# Antibody mutations at the surface of a DED domain-containing protein

The target is a DED domain-containing protein from *Didymodactylos carnosus*, possibly just one domain of it.

Target sequence: MANINFKLRALLLDIENQLSDSNITDLCFLLGDDVPRRVLDACKKDQSMREVWETLFSCRKITPDNVTYLIERFEQINRMDLAARLRQFCHIPFSSTVSTVPTRTPSSPARATTTNELFYQRNPPNSS

Starting antibody Fv, numbered sequentially along each chain: VH: EVKLQESGPSLVKPSQTLSLTCSVTGDSVSNGDWSWIRQFPGNRLEYMGFVFFDILNFYNPSLKSRISITRDTSKNQYYLDLNSVTTEDTAVYYCANDDDDYWGQGTTVTVSS VL: DIELTQSPATLSVTPGNSVSISCRASQSYTDSDGDEEIFWYQQKSHESPRLLIKYASELVSGIPSRFSGSGSGTDFTLSINSVETEDLAVYFCQQESGTLITFGGGTKLEIK

Backbone model:
Amino acid sequence: MANINFKLRALLLDIENQLSDSNITDLCFLLGDDVPRRVLDACKKDQSMREVWETLFSCRKITPDNVTYLIERFEQINRMDLAARLRQFCHIPFSSTVSTVPTRTPSSPARATTTNELFYQRNPPNSS
Amino acid sequence: EVKLQESGPSLVKPSQTLSLTCSVTGDSVSNGDWSWIRQFPGNRLEYMGFVFFDILNFYNPSLKSRISITRDTSKNQYYLDLNSVTTEDTAVYYCANDDDDYWGQGTTVTVSS
Amino acid sequence: DIELTQSPATLSVTPGNSVSISCRASQSYTDSDGDEEIFWYQQKSHESPRLLIKYASELVSGIPSRFSGSGSGTDFTLSINSVETEDLAVYFCQQESGTLITFGGGTKLEIK
Repeated sequence: MANINFKLRALLLDIENQLSDSNITDLCFLLGDDVPRRVLDACKKDQSMREVWETLFSCRKITPDNVTYLIERFEQINRMDLAARLRQFCHIPFSSTVSTVPTRTPSSPARATTTNELFYQRNPPNSS
Repeated sequence: EVKLQESGPSLVKPSQTLSLTCSVTGDSVSNGDWSWIRQFPGNRLEYMGFVFFDILNFYNPSLKSRISITRDTSKNQYYLDLNSVTTEDTAVYYCANDDDDYWGQGTTVTVSS
Repeated sequence: DIELTQSPATLSVTPGNSVSISCRASQSYTDSDGDEEIFWYQQKSHESPRLLIKYASELVSGIPSRFSGSGSGTDFTLSINSVETEDLAVYFCQQESGTLITFGGGTKLEIK
């Protein structure tokens, strides 16, 4: 009933509901090189990440097996809680859709290791 | 082999909370997708929601203010709570594991004064 | 606002003949891999639903090959070639579209 792509989209919708207006503004700033200006302007006006998510899916900056792009941006805006949920999503083995993702679609920057030593050690997000 | 079994009251009064239990054998409720689906008189199916590992609870938007799905890993059970029921909530309620298409037998719940 | 319209609501067929059940979505949806997010279920009397077809056309292991699915965009079809008496059931389509999961209204297949 709910495949891996549905689950990622449902997770992103749930995450979006936990973003403050300042979180959305800061994310739009961080996404400026990868998301067209008109999409970012609409996002800030409407306080909706939907077109941003669709842009990132379309250019394959995010996929069910690789959300490192978003993890890093959530850490930069001090939302370590949301970054952790996305990490957990990537480590879940799925039967026929995730664990067999073809190697011929590599992400351009290497996901070289499972260690998180290079991630920021910031203060935890303010309450929640 | 995964087996699911629904249990709970067959009759609930309007405005009360409907509470159902799904007992699972053959897999852990802490792993995978565990869902509730209901079937109204006249066969119409409605997907109610799921829990996915410990990272996501998903609820049908039409039910979002009234529904809660929770788990008890020590009993290997998961639960449906539906608040403020009306006669329109009369249905057969199924628990299911979405990954492998395992369904319970269903339990009939009637909402009536 | 996602709706699935199944037609017909009821079919009556003689064993050995073939039937088709239509499912029309109000909006087109495919995932990033191009897969159609349409699923078909069979429900026999006093039983829970059983999955027949995934992703519009992928037959589930253990389901007889007389069942097949086709279609794309907004129009999808479940076909049953050479219907058998055990195929007496209600058939449902289901769509996963964005963050919504919707079932069609069902098609009752009766055997003459």

Every structure and every verdict on binding here comes from computation, not from experiment.

## The heavy chain at target Met1, Phe6 and Phe89

What follows from pairing heavy-chain F58Y with light-chain D33G, when Phe58 rests against target Phe6 and Asp33 only grazes target Asn5?

Prediction: Predicted binding is essentially unchanged, and the starting design remains the incumbent. Tyr58 still meets target Phe6, suggesting that either ring serves, while Gly33 makes no lasting contact. The antibody shifts, and heavy-chain Leu56 leaves target Asp14.

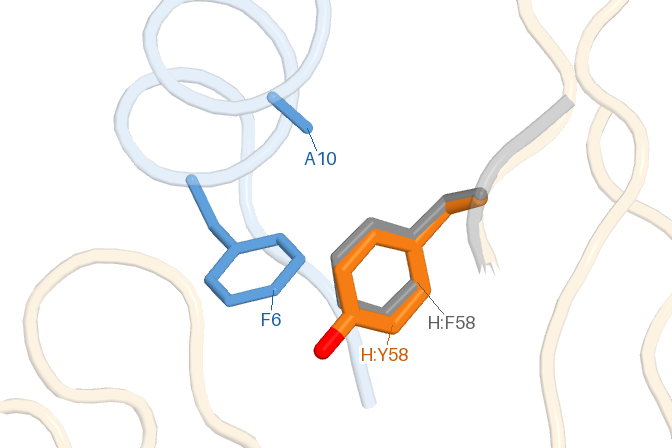
Heavy-chain F58Y near target Phe6 and Ala10, with the old side chain gray, the new one orange and target residues blue. The close-ups each come from a single predicted structure, whose polar contacts are dashed; a bond that most other predictions lack is treated as absent in the text.

Heavy-chain D98M replaces a CDR-H3 aspartate that lies against target Met1. How does methionine compare?

Prediction: The candidate is a far poorer predicted binder and is dropped. No reliable pose emerges, so contacts cannot explain the loss.

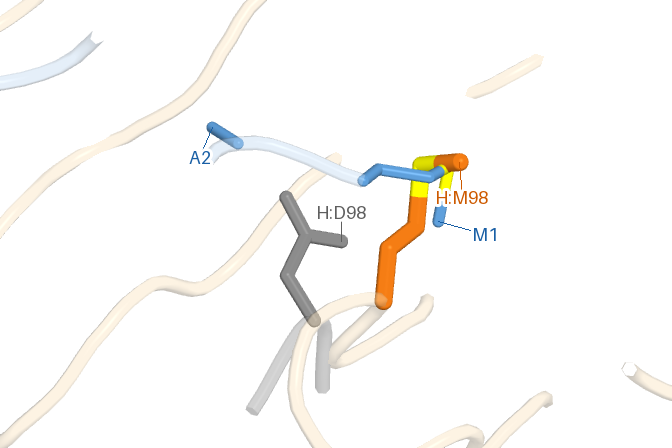
Heavy-chain D98M, overlaid on the incumbent's pose beside target Met1 and Ala2.

Heavy-chain I55V shortens a CDR-H2 residue that touches target Gln88 and Phe89 and hydrogen-bonds through its backbone to target Arg85. What is the effect?

Prediction: The modelled interaction stays about level, so the incumbent stands. Val55 keeps the hydrogen bond and target Gln88 but loses Phe89. In the shifted pose, target Lys7 gains a contact with heavy-chain Leu56 and loses its salt bridge to heavy-chain Asp99. Valine probably preserves enough of isoleucine's branched, nonpolar character.

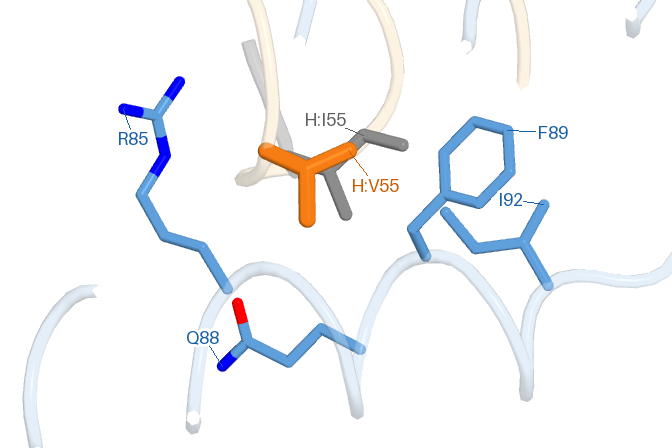
Heavy-chain I55V with target Arg85, Gln88, Phe89 and Ile92.

Heavy-chain F50V and F58T exchange two CDR-H2 rings that both press on target Phe6. How does this candidate fare?

Prediction: It underperforms in silico and is set aside. Its placement is uncertain, but the smaller side chains plausibly leave target Phe6 poorly covered. Neither mutation can be blamed separately.

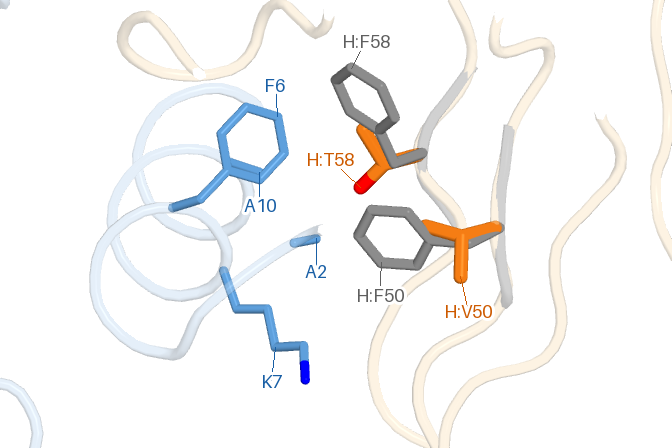
Heavy-chain F50V and F58T, overlaid on the incumbent's pose near target Phe6, Lys7 and Ala10.

## CDR-L3 and CDR-H2 against the target

Light-chain D31Q alters a residue with no stable target contact, while light-chain Q94F replaces one that touches target Met1 and hydrogen-bonds to its backbone. What do they do together?

Prediction: They leave predicted binding about the same and are not kept. Gln31 stays free, and light-chain Phe94 touches target Met1 without the hydrogen bond. As the pose moves, heavy-chain Leu56 loses target Asp14 and heavy-chain Asp99 loses its bridge to target Lys7. Nonpolar contact from the ring may offset these losses.

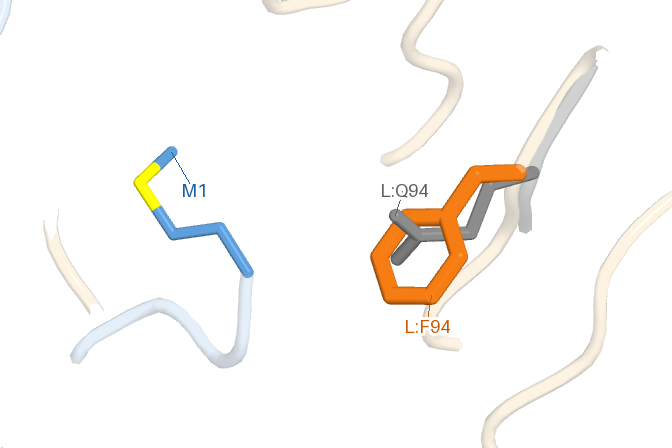
Light-chain Q94F beside target Met1.

What happens with light-chain T99P and I101E, given that Thr99 contacts target Leu13 and Ile101 contacts target Phe6?

Prediction: The modelled interaction gets weaker, and the incumbent stays. There is no dependable pose to inspect. Glutamate may put a charge against a nonpolar ring, proline may distort CDR-L3, or both.

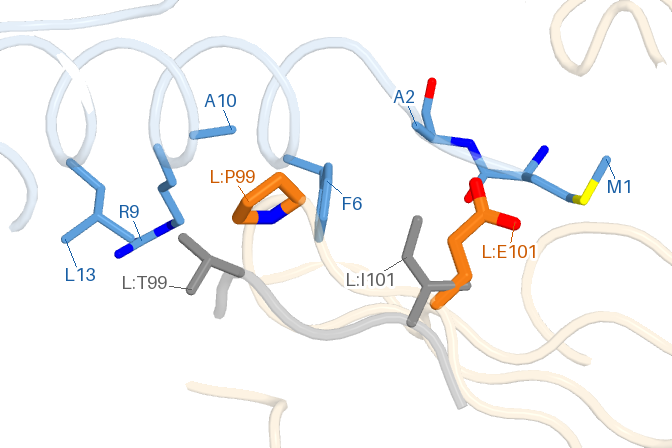
Light-chain T99P and I101E, overlaid on the incumbent's pose near target Phe6 and Leu13.

Heavy-chain I55E comes with light-chain L100H. Ile55 meets target Arg85, Gln88 and Phe89, whereas Leu100 just brushes target Phe6. How does the pair compare?

Prediction: Predicted binding is sharply reduced, and both are discarded. The complex cannot be modelled with confidence. Despite the nearby target arginine, a carboxylate may be costly beside target Phe89, though the histidine could also contribute.

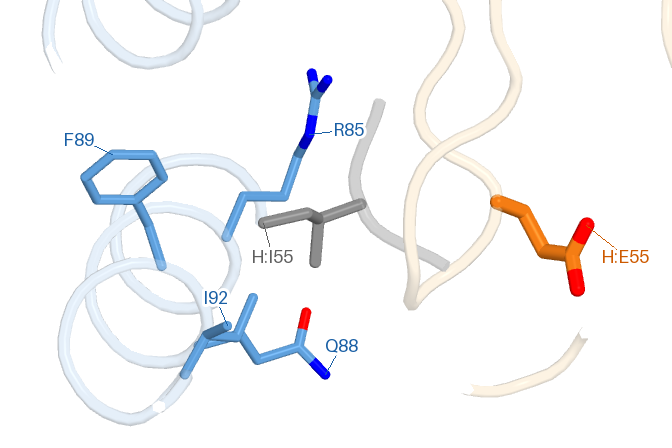
Heavy-chain I55E, overlaid on the incumbent's pose by target Arg85, Gln88, Phe89 and Ile92.

Heavy-chain F52Y adds a hydroxyl to a ring lying against target Lys7, Phe89, Ile92 and Phe94. What results?

Prediction: The modelled interface improves, making this candidate the incumbent. Tyr52 retains target Lys7, Phe89 and Ile92 but not Phe94, and heavy-chain Leu56 slips off target Asp14 as the pose adjusts. No new contact accounts for the gain.

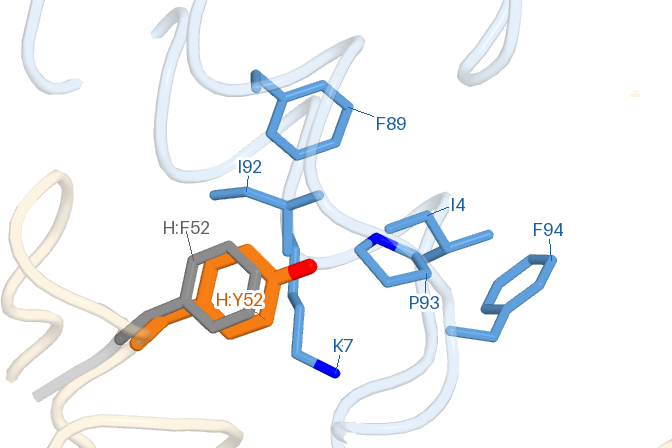
Heavy-chain F52Y among target Lys7, Phe89, Ile92 and Phe94.

Light-chain T99Y and L100S change neighbours in CDR-L3. Thr99 now touches target Arg9 and Leu13, and Leu100 skims target Phe6. What is the outcome?

Prediction: The candidate outperforms the incumbent in silico, and both mutations carry forward. Tyr99 keeps the threonine's partners, adds target Arg50, Trp53 and Glu54, and hydrogen-bonds to that glutamate. Ser100 remains marginal. In the new pose, heavy-chain Asp98 gains target Ala2, while light-chain Gln94 loses its hydrogen bond to target Met1. The tyrosine's reach to another helix is a plausible cause, although this pair does not isolate it.

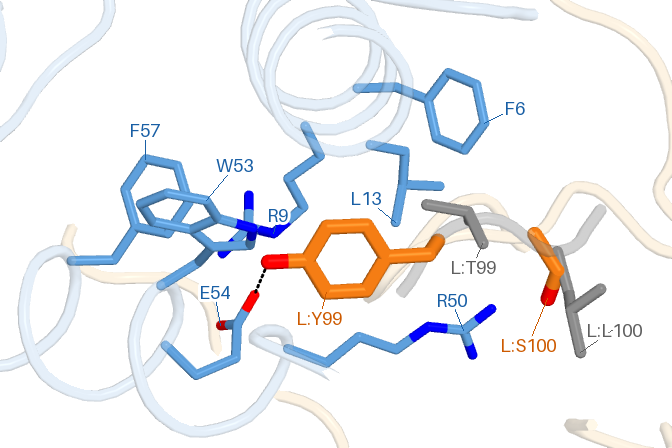
Light-chain T99Y and L100S with target Phe6, Arg9, Leu13, Arg50, Trp53 and Glu54.

How do heavy-chain Y52L and I55T fare? Tyr52 and Ile55 share target Phe89 and Ile92; the first also touches target Lys7, and the second target Gln88 and Arg85.

Prediction: The modelled interface deteriorates greatly, so neither is adopted. The pose changes, leaving Leu52 with only target Lys7 and Thr55 with only its backbone bond to target Arg85. Losing both residues' hold on the hydrophobic patch is the likely cost.

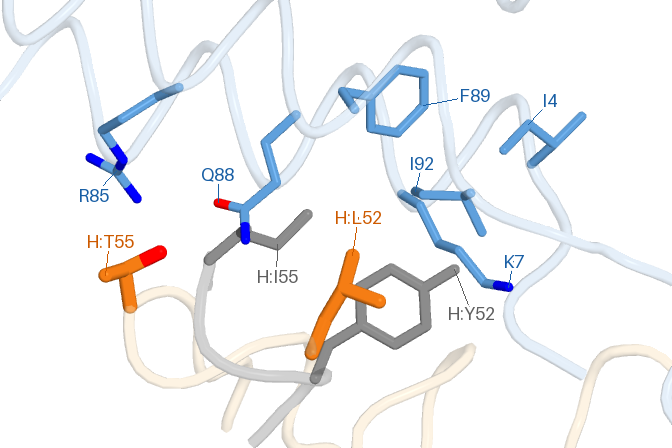
Heavy-chain Y52L and I55T facing target Lys7, Arg85, Gln88, Phe89 and Ile92.

## Around target Met1, Lys7, Gln88 and Ile92

Heavy-chain D54N neutralizes an aspartate hydrogen-bonded to target Gln88, and light-chain Q94L replaces a glutamine now scarcely touching target Met1. What follows?

Prediction: This is a poorer predicted binder, and the incumbent holds. Asn54 and Leu94 only graze those partners. In the altered pose, heavy-chain Ile37 and Trp103 lose target Met1 and heavy-chain Asp98 loses target Ala2, though heavy-chain Leu56 gains target Lys7. The missing hydrogen bond and looser grip on the target's N-terminus may both matter.

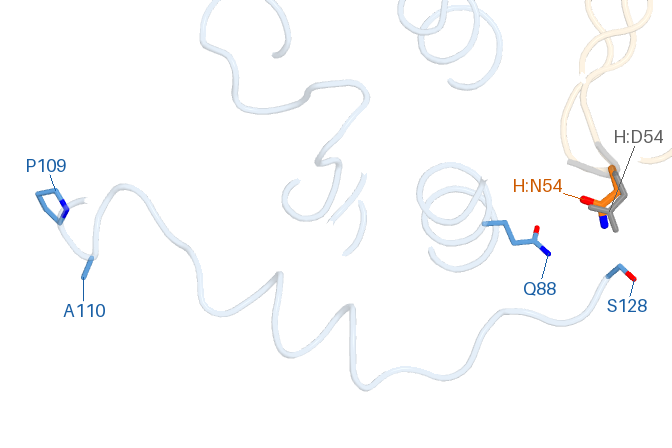
Heavy-chain D54N near target Gln88.

Heavy-chain D33S replaces a CDR-H1 aspartate salt-bridged to target Lys7, while heavy-chain F53Y modifies a ring resting on target Ile92. What is their joint effect?

Prediction: The modelled interaction gets stronger, and this candidate becomes the incumbent. Ser33 hardly reaches target Lys7, and Tyr53 stays on target Ile92. With a shift in pose, the backbone of target Met1 trades a hydrogen bond to light-chain Tyr41 for one to the backbone of heavy-chain Asp98, and light-chain Tyr29 meets target Glu54. This resettling may explain the gain, which belongs to the pair.

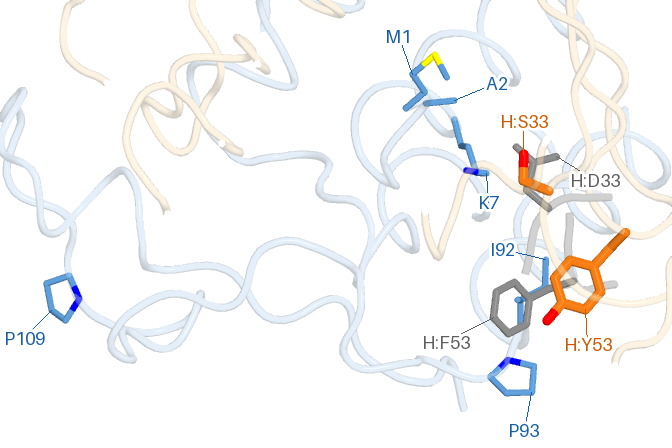
Heavy-chain D33S and F53Y with target Met1, Lys7 and Ile92.

What does heavy-chain I55V do in this incumbent, where Ile55 touches target Gln88, Phe89 and Ile92 and its backbone bonds to target Arg85?

Prediction: Predicted binding is effectively unchanged, and isoleucine stays. Val55 preserves all these contacts as the pose moves, and heavy-chain Leu56 picks up target Lys7. Either branched hydrophobic residue appears adequate.

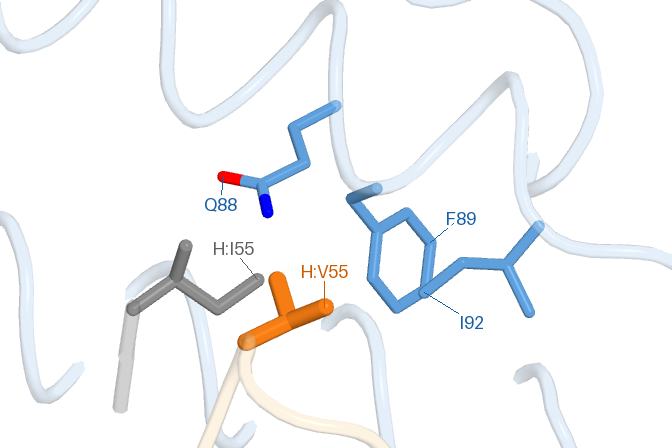
Heavy-chain I55V against target Gln88, Phe89 and Ile92.

## The CDR3 loops near target Glu54 and Lys7

Light-chain Y99K replaces the ring that contacts target Arg9, Leu13 and Arg50 and hydrogen-bonds to target Glu54. How does lysine perform?

Prediction: It underperforms in silico and is not retained. Lys99 forms no bridge to target Glu54 and instead sits near target Arg50, so repulsion probably compounds the lost packing. The shifted pose adds a backbone hydrogen bond from light-chain Glu96 to target Arg9, but parts heavy-chain Phe58 from target Ala10 and light-chain Tyr29 from target Glu54.

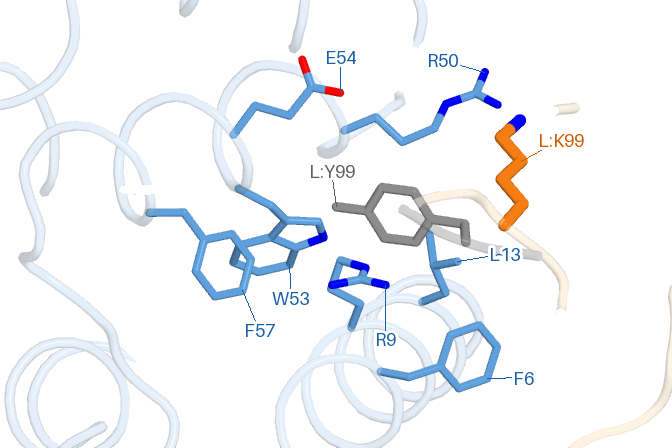
Light-chain Y99K among target Arg9, Leu13, Arg50 and Glu54.

Heavy-chain D99L puts leucine where an aspartate forms a salt bridge with target Lys7. What changes?

Prediction: The modelled interface is about as good as before, and the incumbent remains. Leu99 merely brushes target Ala2 and Asn3. After a shift, heavy-chain Asp98 takes over the bridge to target Lys7 and heavy-chain Phe50 also meets that lysine, which likely compensates.

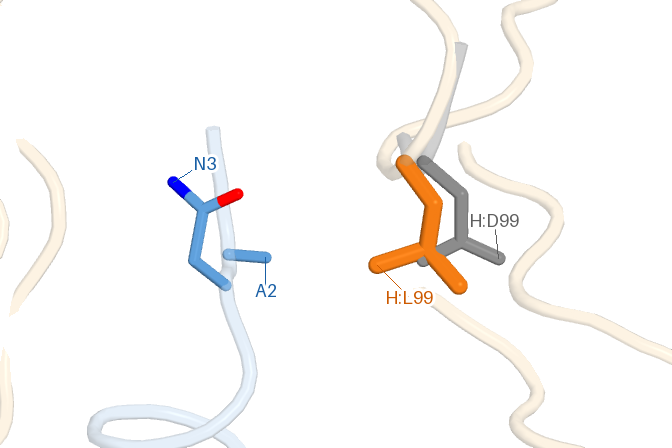
Heavy-chain D99L beside target Ala2 and Asn3.

Light-chain Y99Q places a neutral amide where tyrosine spans target Arg9, Leu13, Arg50 and Glu54. How does it compare?

Prediction: Predicted binding is reduced, so tyrosine is kept. Gln99 makes only glancing contact with target Phe6, Leu13 and Arg50. The pose rearranges, with gains at target Lys7, an exchanged hydrogen bond at target Met1, and losses at target Ala10 and Glu54. A polar tip without the ring's broad surface seems insufficient.

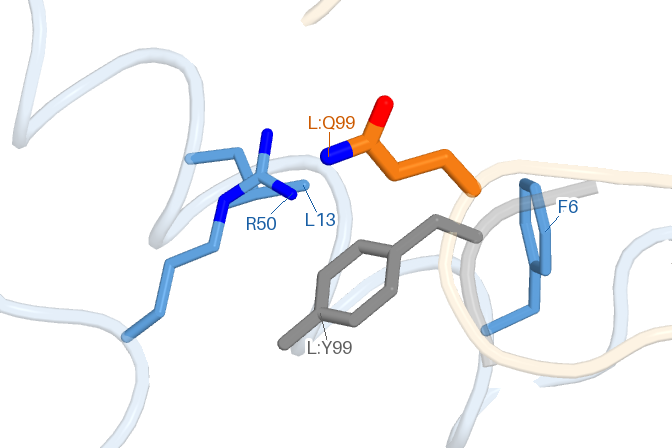
Light-chain Y99Q near target Phe6, Leu13 and Arg50.

What comes of light-chain G34N with Y99L, when Gly34 has no lasting target contact and Tyr99 reaches from target Arg9 and Leu13 to Arg50 and Glu54?

Prediction: The modelled interaction gets weaker, leaving the incumbent in place. Asn34 finds no partner. Leu99 settles on target Phe6, Arg9, Ala10 and Leu13 but misses Arg50 and Glu54, and the repositioned heavy chain loses some contact with target Met1, Ala10 and Ile92. Leucine's shorter reach is a likely factor, though G34N cannot be excluded.

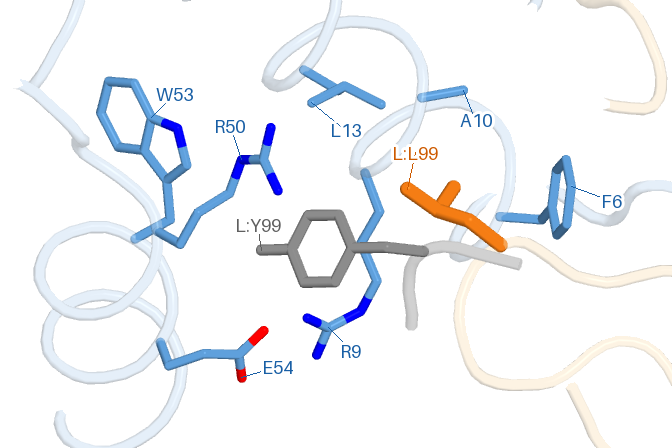
Light-chain Y99L with target Phe6, Arg9, Ala10, Leu13, Arg50 and Glu54.

## The whole interface

The best design carries heavy-chain D33S, F52Y and F53Y with light-chain T99Y and L100S. It is a far better predicted binder than the start, and its interface is modelled with confidence.

Final sequence: VH: EVKLQESGPSLVKPSQTLSLTCSVTGDSVSNGSWSWIRQFPGNRLEYMGFVYYDILNFYNPSLKSRISITRDTSKNQYYLDLNSVTTEDTAVYYCANDDDDYWGQGTTVTVSS VL: DIELTQSPATLSVTPGNSVSISCRASQSYTDSDGDEEIFWYQQKSHESPRLLIKYASELVSGIPSRFSGSGSGTDFTLSINSVETEDLAVYFCQQESGYSITFGGGTKLEIK

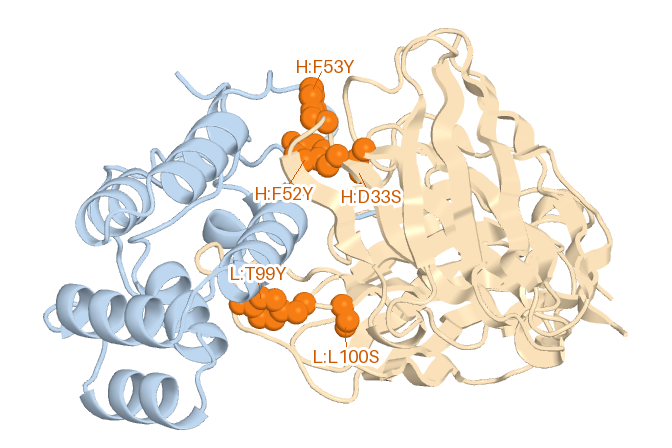
The final complex, with the target pale blue, the binder pale orange and side chains that differ from the start as orange spheres.

The predictions favor tyrosine at light-chain position 99, spanning target Arg9, Leu13, Arg50 and Glu54. At the target's Phe89 and Ile92 patch, they favor heavy-chain Tyr52 with isoleucine or valine at position 55. Heavy-chain Tyr53 is supported only together with Ser33.

Around target Phe6, the favored designs keep large nonpolar side chains: heavy-chain Phe50 and Phe58 and light-chain Ile101. At target Met1, they keep heavy-chain Asp98 alongside framework Ile37, Tyr47 and Trp103. An individual salt bridge to target Lys7 appears dispensable when another aspartate can supply one.

The predictions argue against methionine at heavy-chain 98 and lysine or glutamine at light-chain 99. With less certainty, because the mutations come in pairs, they also disfavor shrinking the rings at heavy-chain 50, 52 and 58, neutralizing heavy-chain Asp54, and placing polar or charged side chains at heavy-chain 55 or light-chain 101.